User: The target is citrate lyase holo-[acyl-carrier protein] synthase from Xanthomonas oryzae.

Target sequence: MRSGELSPAQKVCEFRDQIADARASLLAGSRMTVLQLGVNVPGFPKDRAAASRAFAAGLKAVQGMALPVRPARQFVGDSGLAALFVCDAPPVDVKRAAVGLEEASLVGRTWDIDVYGPDGRTVARADLRIGPRECFVCNGVAKRCAATRAHDLATVAARFDALAMSEPAS

Starting minibinder: QFDVDVDDPDFKLAVEDVQEKLEEIEGGSPEDQIEAILEMQQQLVEFHDFSDDNDEIYKGVRQIVNALAPLITAINLFRLLFF

Predicted complex (target, then binder):
Amino acid sequence: MRSGELSPAQKVCEFRDQIADARASLLAGSRMTVLQLGVNVPGFPKDRAAASRAFAAGLKAVQGMALPVRPARQFVGDSGLAALFVCDAPPVDVKRAAVGLEEASLVGRTWDIDVYGPDGRTVARADLRIGPRECFVCNGVAKRCAATRAHDLATVAARFDALAMSEPAS
Amino acid sequence: QFDVDVDDPDFKLAVEDVQEKLEEIEGGSPEDQIEAILEMQQQLVEFHDFSDDNDEIYKGVRQIVNALAPLITAINLFRLLFF
């Protein structure tokens, strides 16, 4: 890596900064709930074919919700795949529906659907007494497995790809 | 050692892992050190993927990823002098 160039992880952080800025603008402008669809892609680049398929399925799933969601922004590149939607509904109702989408299909396990109220605060799964996201590889907690590097990258990526290529819910 | 105050037990585990790994690689080749630091940065951004909540974890991850970047630069400079 050359001096002055950003590492892949730094590029991901800049990508996330752009999303955070756009999200803040939507919240200030709309005073509505903001839904953020992402895909938890292991490794880099994050826009490979399986990930892009999972993202497209996620966009369709969110747009098909029985809530008044409207697309606002998309961010697509090697550093990530993300979309922002606005929804005129209580954040708790939107989060409950979002978790329902994540749990309805195998491909849904690849999505990371975050929900922000007009106050800028996220609604967590724990706020709804819903369990944490499961690891792609084992039956443990995904966050803990990532924090401790419980599984090697190749194993995680293979499981992600299998989930990403599975059929969406009918 | 990183000065990041995030009240999240899994974040603390991730930081401890980075600190332990940095100590492990002190005696390694420049190539192995750079690879390990890039892997530490990648681990942190992927840890954030599964943290569905908050600005503190996001900011903490970004701070550590950016704090690790000068080490890569310094190791690359060392390689140029002795390569």

Advisor: All structures and binding changes here are computed predictions, with none confirmed by measurement.

User: The binder's Asp17, in helix 1, forms a salt bridge with target Arg149. Does D17E make a better or a worse binder?

Advisor: Neither; predicted binding stays comparable. Glu17 rests against Arg149 without the salt bridge, suggesting that this pairing is dispensable. The starting design remains the template, the best so far on which each trial builds.

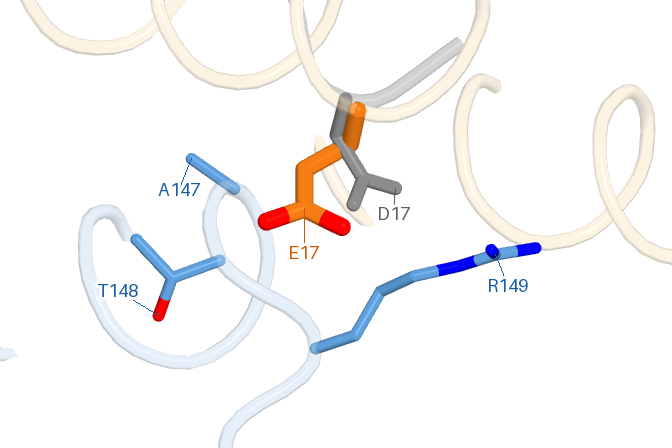
D17E near target Ala147, Thr148 and Arg149, with the old side chain gray, the new one orange and target residues blue. These views use one predicted model apiece and draw its polar contacts as dashes; the discussion ignores those that don't recur across predictions.

User: Binder Phe47, in helix 2, lies against target Lys143 and Ala147. Does binding survive F47V intact?

Advisor: Yes, it is predicted to stay about level, so the template stands. Val47 keeps both contacts and adds target Ala146. A smaller hydrophobic side chain apparently suffices here.

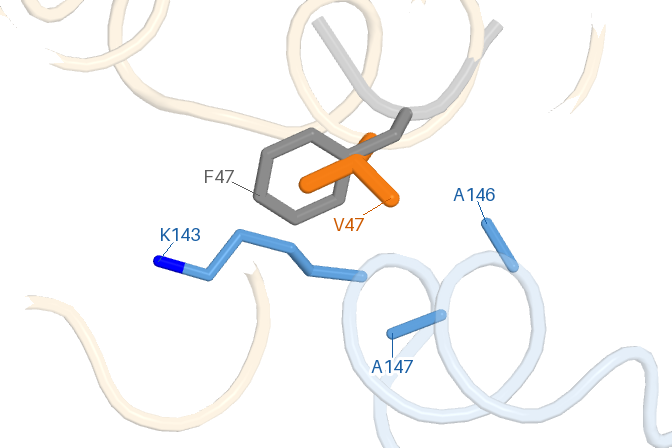
F47V beside target Lys143, Ala146 and Ala147.

User: Binder Ala14 and Phe47 both touch target Ala147, while binder His48 hydrogen-bonds to target Arg16. Would dropping A14Y, F47E and H48W mean missing a better binder?

Advisor: No, drop them; predicted binding declines sharply. The binder shifts, leaving Tyr14 without a steady partner, Glu47 against target Leu153 and Trp48 against target Ala146. Added bulk or charge may spoil the original fit, but no single mutation can be blamed.

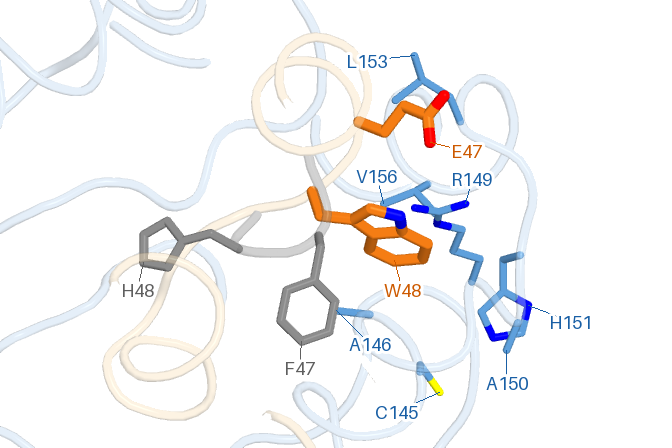
H48W and F47E near target Ala146, Arg149 and Leu153, with the old binder overlaid on the new pose.

User: Binder Asp55, in helix 3, has no stable target contact. D55Y: good idea or bad idea?

Advisor: Bad idea; predicted binding drops steeply, and the binder cannot be placed reliably. The contacts do not explain this loss.

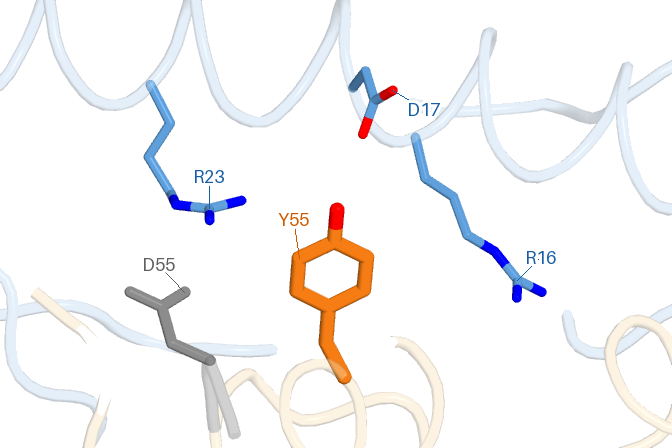
D55Y overlaid on the template's pose, near target Arg16, Asp17 and Arg23.

User: Binder Asn76, in helix 3, hydrogen-bonds to the backbone of target Met1. How does N76R affect recognition?

Advisor: Modelled recognition looks essentially the same, so the template keeps Asn76. Arg76 finds no lasting partner, and binder Ile72 also leaves Met1. These contacts probably contribute little.

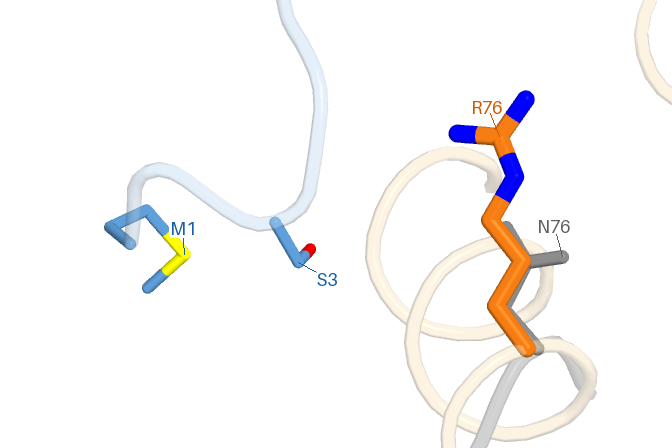
N76R near target Met1 and Ser3.

User: Binder Glu46, in helix 2, touches the target's Pro42, hydrogen-bonds to its Gly43 backbone and pairs with its Lys46. Is E46Q better or worse?

Advisor: Neither; computed binding is comparable, and the template is unchanged. Gln46 only grazes target Ala146, Leu153 and Val156, so even this well-connected glutamate appears replaceable.

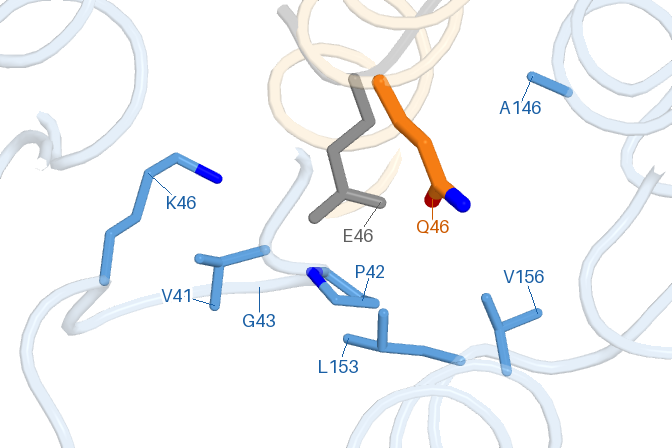
E46Q with target Pro42, Gly43, Lys46, Ala146, Leu153 and Val156.

User: Binder Asp17 pairs with target Arg149. In the binder's loop, Ser51 brushes target Lys143, and Asp52 brushes target Ala124, Arg125 and Arg133. Does binding survive D17Y, S51Q and D52N intact?

Advisor: No, it is predicted to weaken greatly. Tyr17 leans on Arg149, Gln51 makes only glancing contacts, and Asn52 has no steady partner. Binder Asp10 also leaves target Lys143 and Arg144. Removing two acids near target arginines may contribute, though the mutations are not separated.

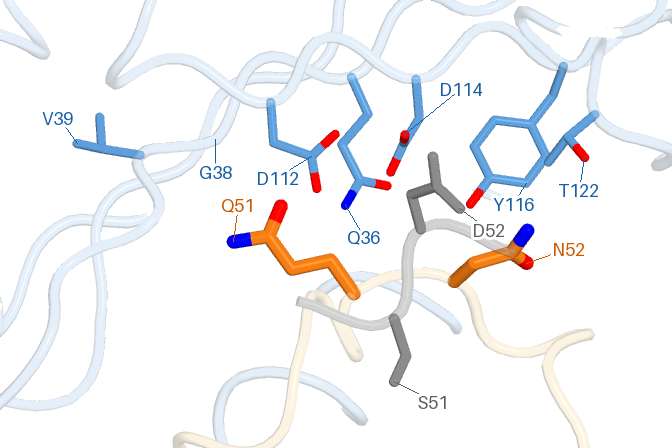
D52N and S51Q near target Asp112, Asp114, Tyr116 and Thr122, with the old binder overlaid on the new pose.

User: Binder Asp8 forms a salt bridge with target Lys143. In helix 3, Val65 covers target Ala9, Gln10 and Cys13, and Thr73 skims target Ser3. Would skipping D8W, V65A and T73Y mean missing a better binder?

Advisor: No, skip them; predicted binding is far worse. Tyr73 settles against Ser3, but Trp8 and Ala65 hold no steady contacts. Losing both a charge pair and hydrophobic packing plausibly outweighs that gain.

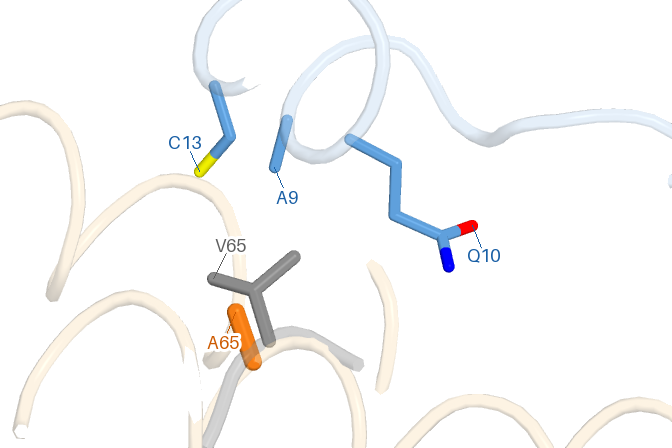
V65A opposite target Ala9, Gln10 and Cys13.

User: Binder Asp10 pairs with target Arg144, binder Phe47 touches target Lys143 and Ala147, and binder Asn66 hydrogen-bonds to target Gln10. D10S, F47R and N66L: good idea or bad?

Advisor: Bad idea; computed binding falls heavily, with no dependable bound arrangement. Removing an acid and adding arginine beside a positive patch could be responsible, but this trial cannot isolate a cause.

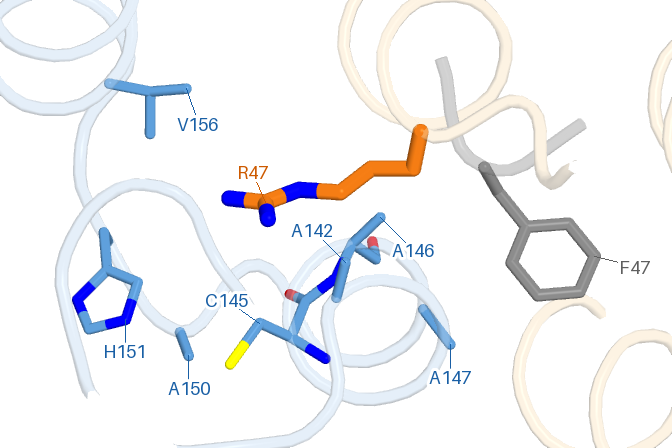
F47R overlaid on the template's pose, near target Ala142, Ala146 and Ala147.

User: What does D8G alone do to recognition, given that this binder loop residue pairs with target Lys143?

Advisor: Predicted recognition suffers, so Asp8 stays. Gly8 makes no stable contact, just as with tryptophan there. The salt bridge probably matters, although glycine may also loosen the loop.

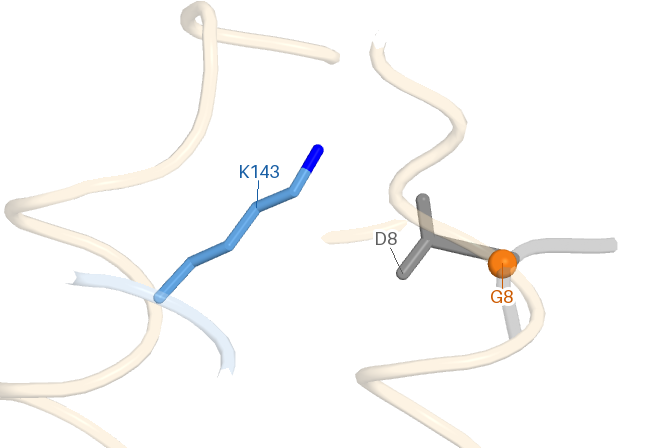
D8G beside target Lys143.

User: Binder Gln43, in helix 2, hydrogen-bonds to the target's Arg149 and Ala147 backbone. Binder Phe47 and Val65 each rest on a target helix. Do Q43I, F47Y and V65Q make a better or a worse binder?

Advisor: A much worse one in the prediction, with no trustworthy placement. Isoleucine cannot make glutamine's side-chain hydrogen bonds, and the other mutations add polarity at packing sites. Any of these could hurt.

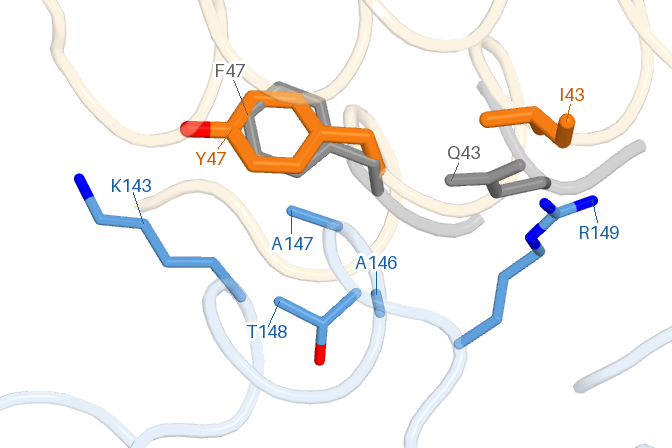
F47Y and Q43I near target Lys143, Ala147 and Arg149.

User: Binder Asp49, in helix 2, has a salt bridge to target Arg16 and a backbone hydrogen bond to target Asn40. Does binding survive D49N?

Advisor: Yes, it is expected to remain about the same, and the template keeps Asp49. Asn49 hydrogen-bonds to Arg16 and still touches Asn40, so a neutral polar partner seems adequate.

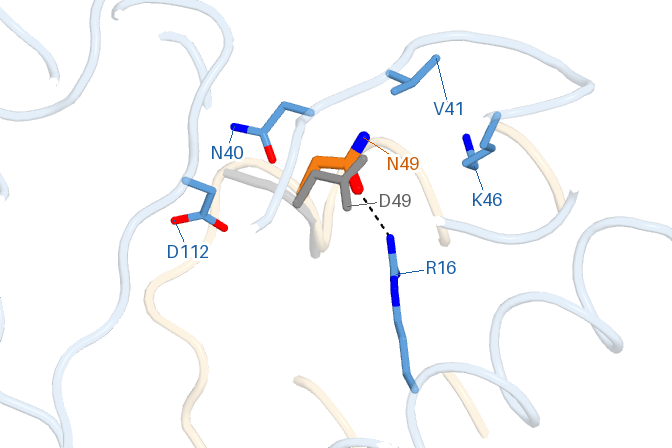
D49N with target Arg16 and Asn40.

User: Binder Asp53, in the loop after helix 2, only grazes target Thr122. I'm tempted to drop D53G. Would I miss a better binder?

Advisor: Yes, keep it; it is predicted to bind better and becomes the template. The Gly53 backbone hydrogen-bonds to target Asp114 and Tyr116, both in strands. Glycine's flexibility may let the loop approach, and removing the acid may ease repulsion from Asp114.

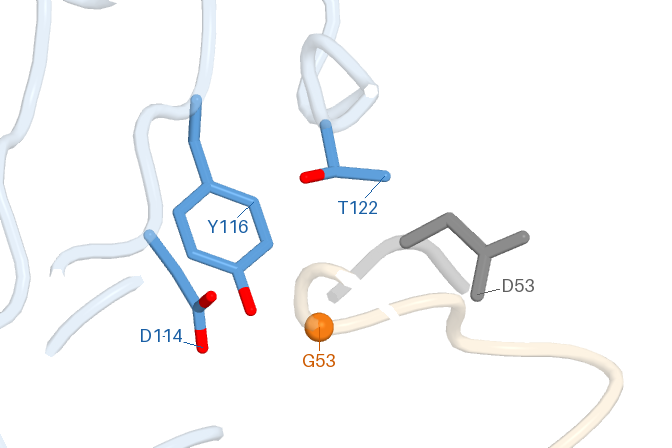
D53G near target Asp114, Tyr116 and Thr122.

User: In this template, binder Asp17 pairs with target Arg149. In helix 2, Gln42 hydrogen-bonds to the target's Gly43 backbone, and Phe50 sits among target Asn40, Arg133, Ala142, Lys143 and Ala146. D17S, Q42M and F50W: good idea or bad?

Advisor: Good idea; predicted affinity rises, and all three join the template. Ser17 gives up the salt bridge, while binder Glu46 gains one with Arg149. Met42 nestles against target Pro8, Ala9 and Phe44. Trp50 occupies the same pocket, gaining target Phe136 and losing Ala146. Better hydrophobic packing is a likely reason, though the credit belongs to the set.

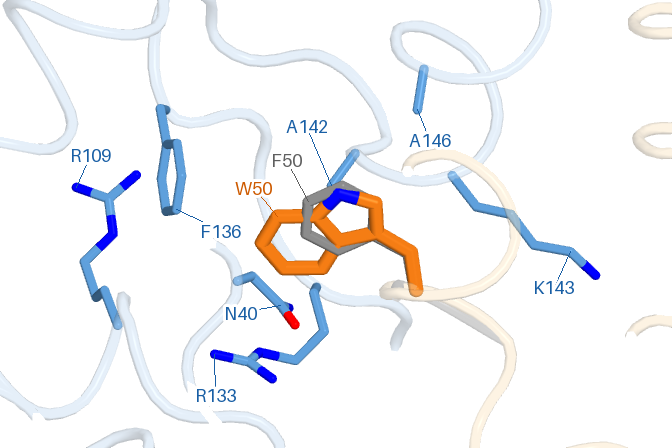
F50W among target Asn40, Arg133, Phe136, Ala142 and Lys143.

User: Binder Asp10 now pairs with target Lys143 and Arg144, and binder Gln43 bonds to the target's Ala147 backbone. Binder Tyr58, in helix 3, lies along target Cys13, Arg16 and Asp17, hydrogen-bonding to Cys13 and Asp17. How do D10V, Q43Y and Y58I affect recognition?

Advisor: Modelled recognition suffers, so the template stands. Tyr43 hydrogen-bonds to the target backbone at Ala146 and Ala147, but Val10 merely touches Lys143, and Ile58 scarcely reaches Arg16. The lost salt bridges and Tyr58 contacts probably outweigh any gain.

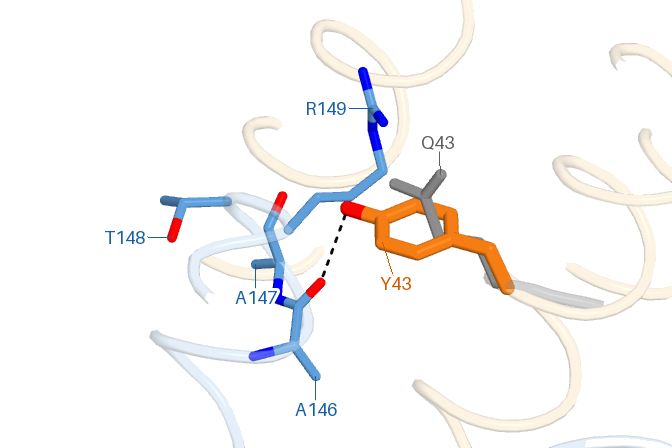
Q43Y beside target Ala146, Ala147, Thr148 and Arg149.

User: Binder Phe47 covers target Lys143, Ala146 and Ala147, and binder Asp49 pairs with target Arg16. Binder Asp52 now pairs with target Lys95 and hydrogen-bonds to target Thr122 and Arg125. Is the binder better or worse with F47E, D49K and D52N?

Advisor: Far worse by prediction, with no convincing bound position. Lys49 would face a like charge, Glu47 would put an acid against alanines, and Asn52 cannot form a salt bridge. Their individual effects remain uncertain.

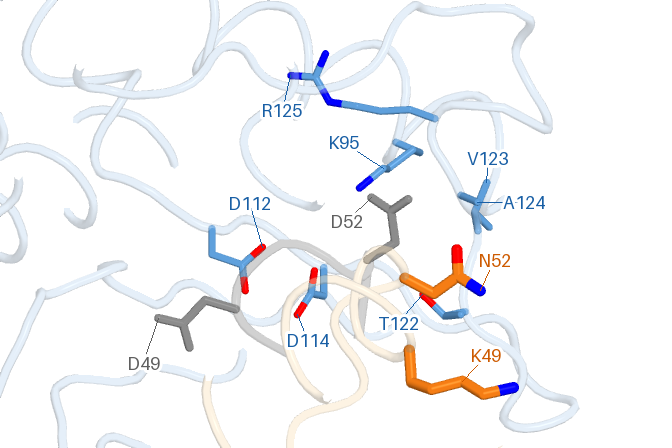
D52N and D49K overlaid on the template's pose, near target Lys95, Asp114, Thr122 and Arg125.

User: Which design is best overall?

Advisor: The template carrying D17S, Q42M, F50W and D53G, which is predicted to bind far better than the start and has a confidently modelled interface.

Its sequence: QFDVDVDDPDFKLAVESVQEKLEEIEGGSPEDQIEAILEMQMQLVEFHDWSDGNDEIYKGVRQIVNALAPLITAINLFRLLFF

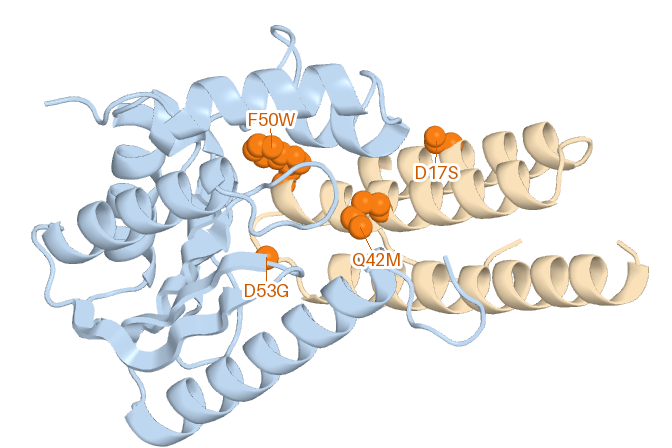
The final complex, with the target pale blue, the binder pale orange and side chains that differ from the start as orange spheres.

User: What does this target want from a binder?

Advisor: The predictions favor acids at binder positions 8 and 10, facing target Lys143 and Arg144, with the clearest evidence for Asp8. Helix 2 carries much of the packing: Met42 by target Phe44, a hydrophobic residue at 47 by target Ala147, and Trp50 by target Phe136. Met42 and Trp50 are supported only jointly, alongside Ser17.

They also favor aspartate or asparagine at binder position 49 for target Arg16, and glycine at 53 for backbone bonds to the target's strands. Binder Gln43, Asp52, Tyr58 and Val65 look worth retaining, though they change only in combinations. Positions 17, 46 and 76 tolerate some substitution.

The predictions argue against D8G and D55Y and, less certainly, against charge at binder position 47, lysine at 49, and a smaller or polar residue at 65.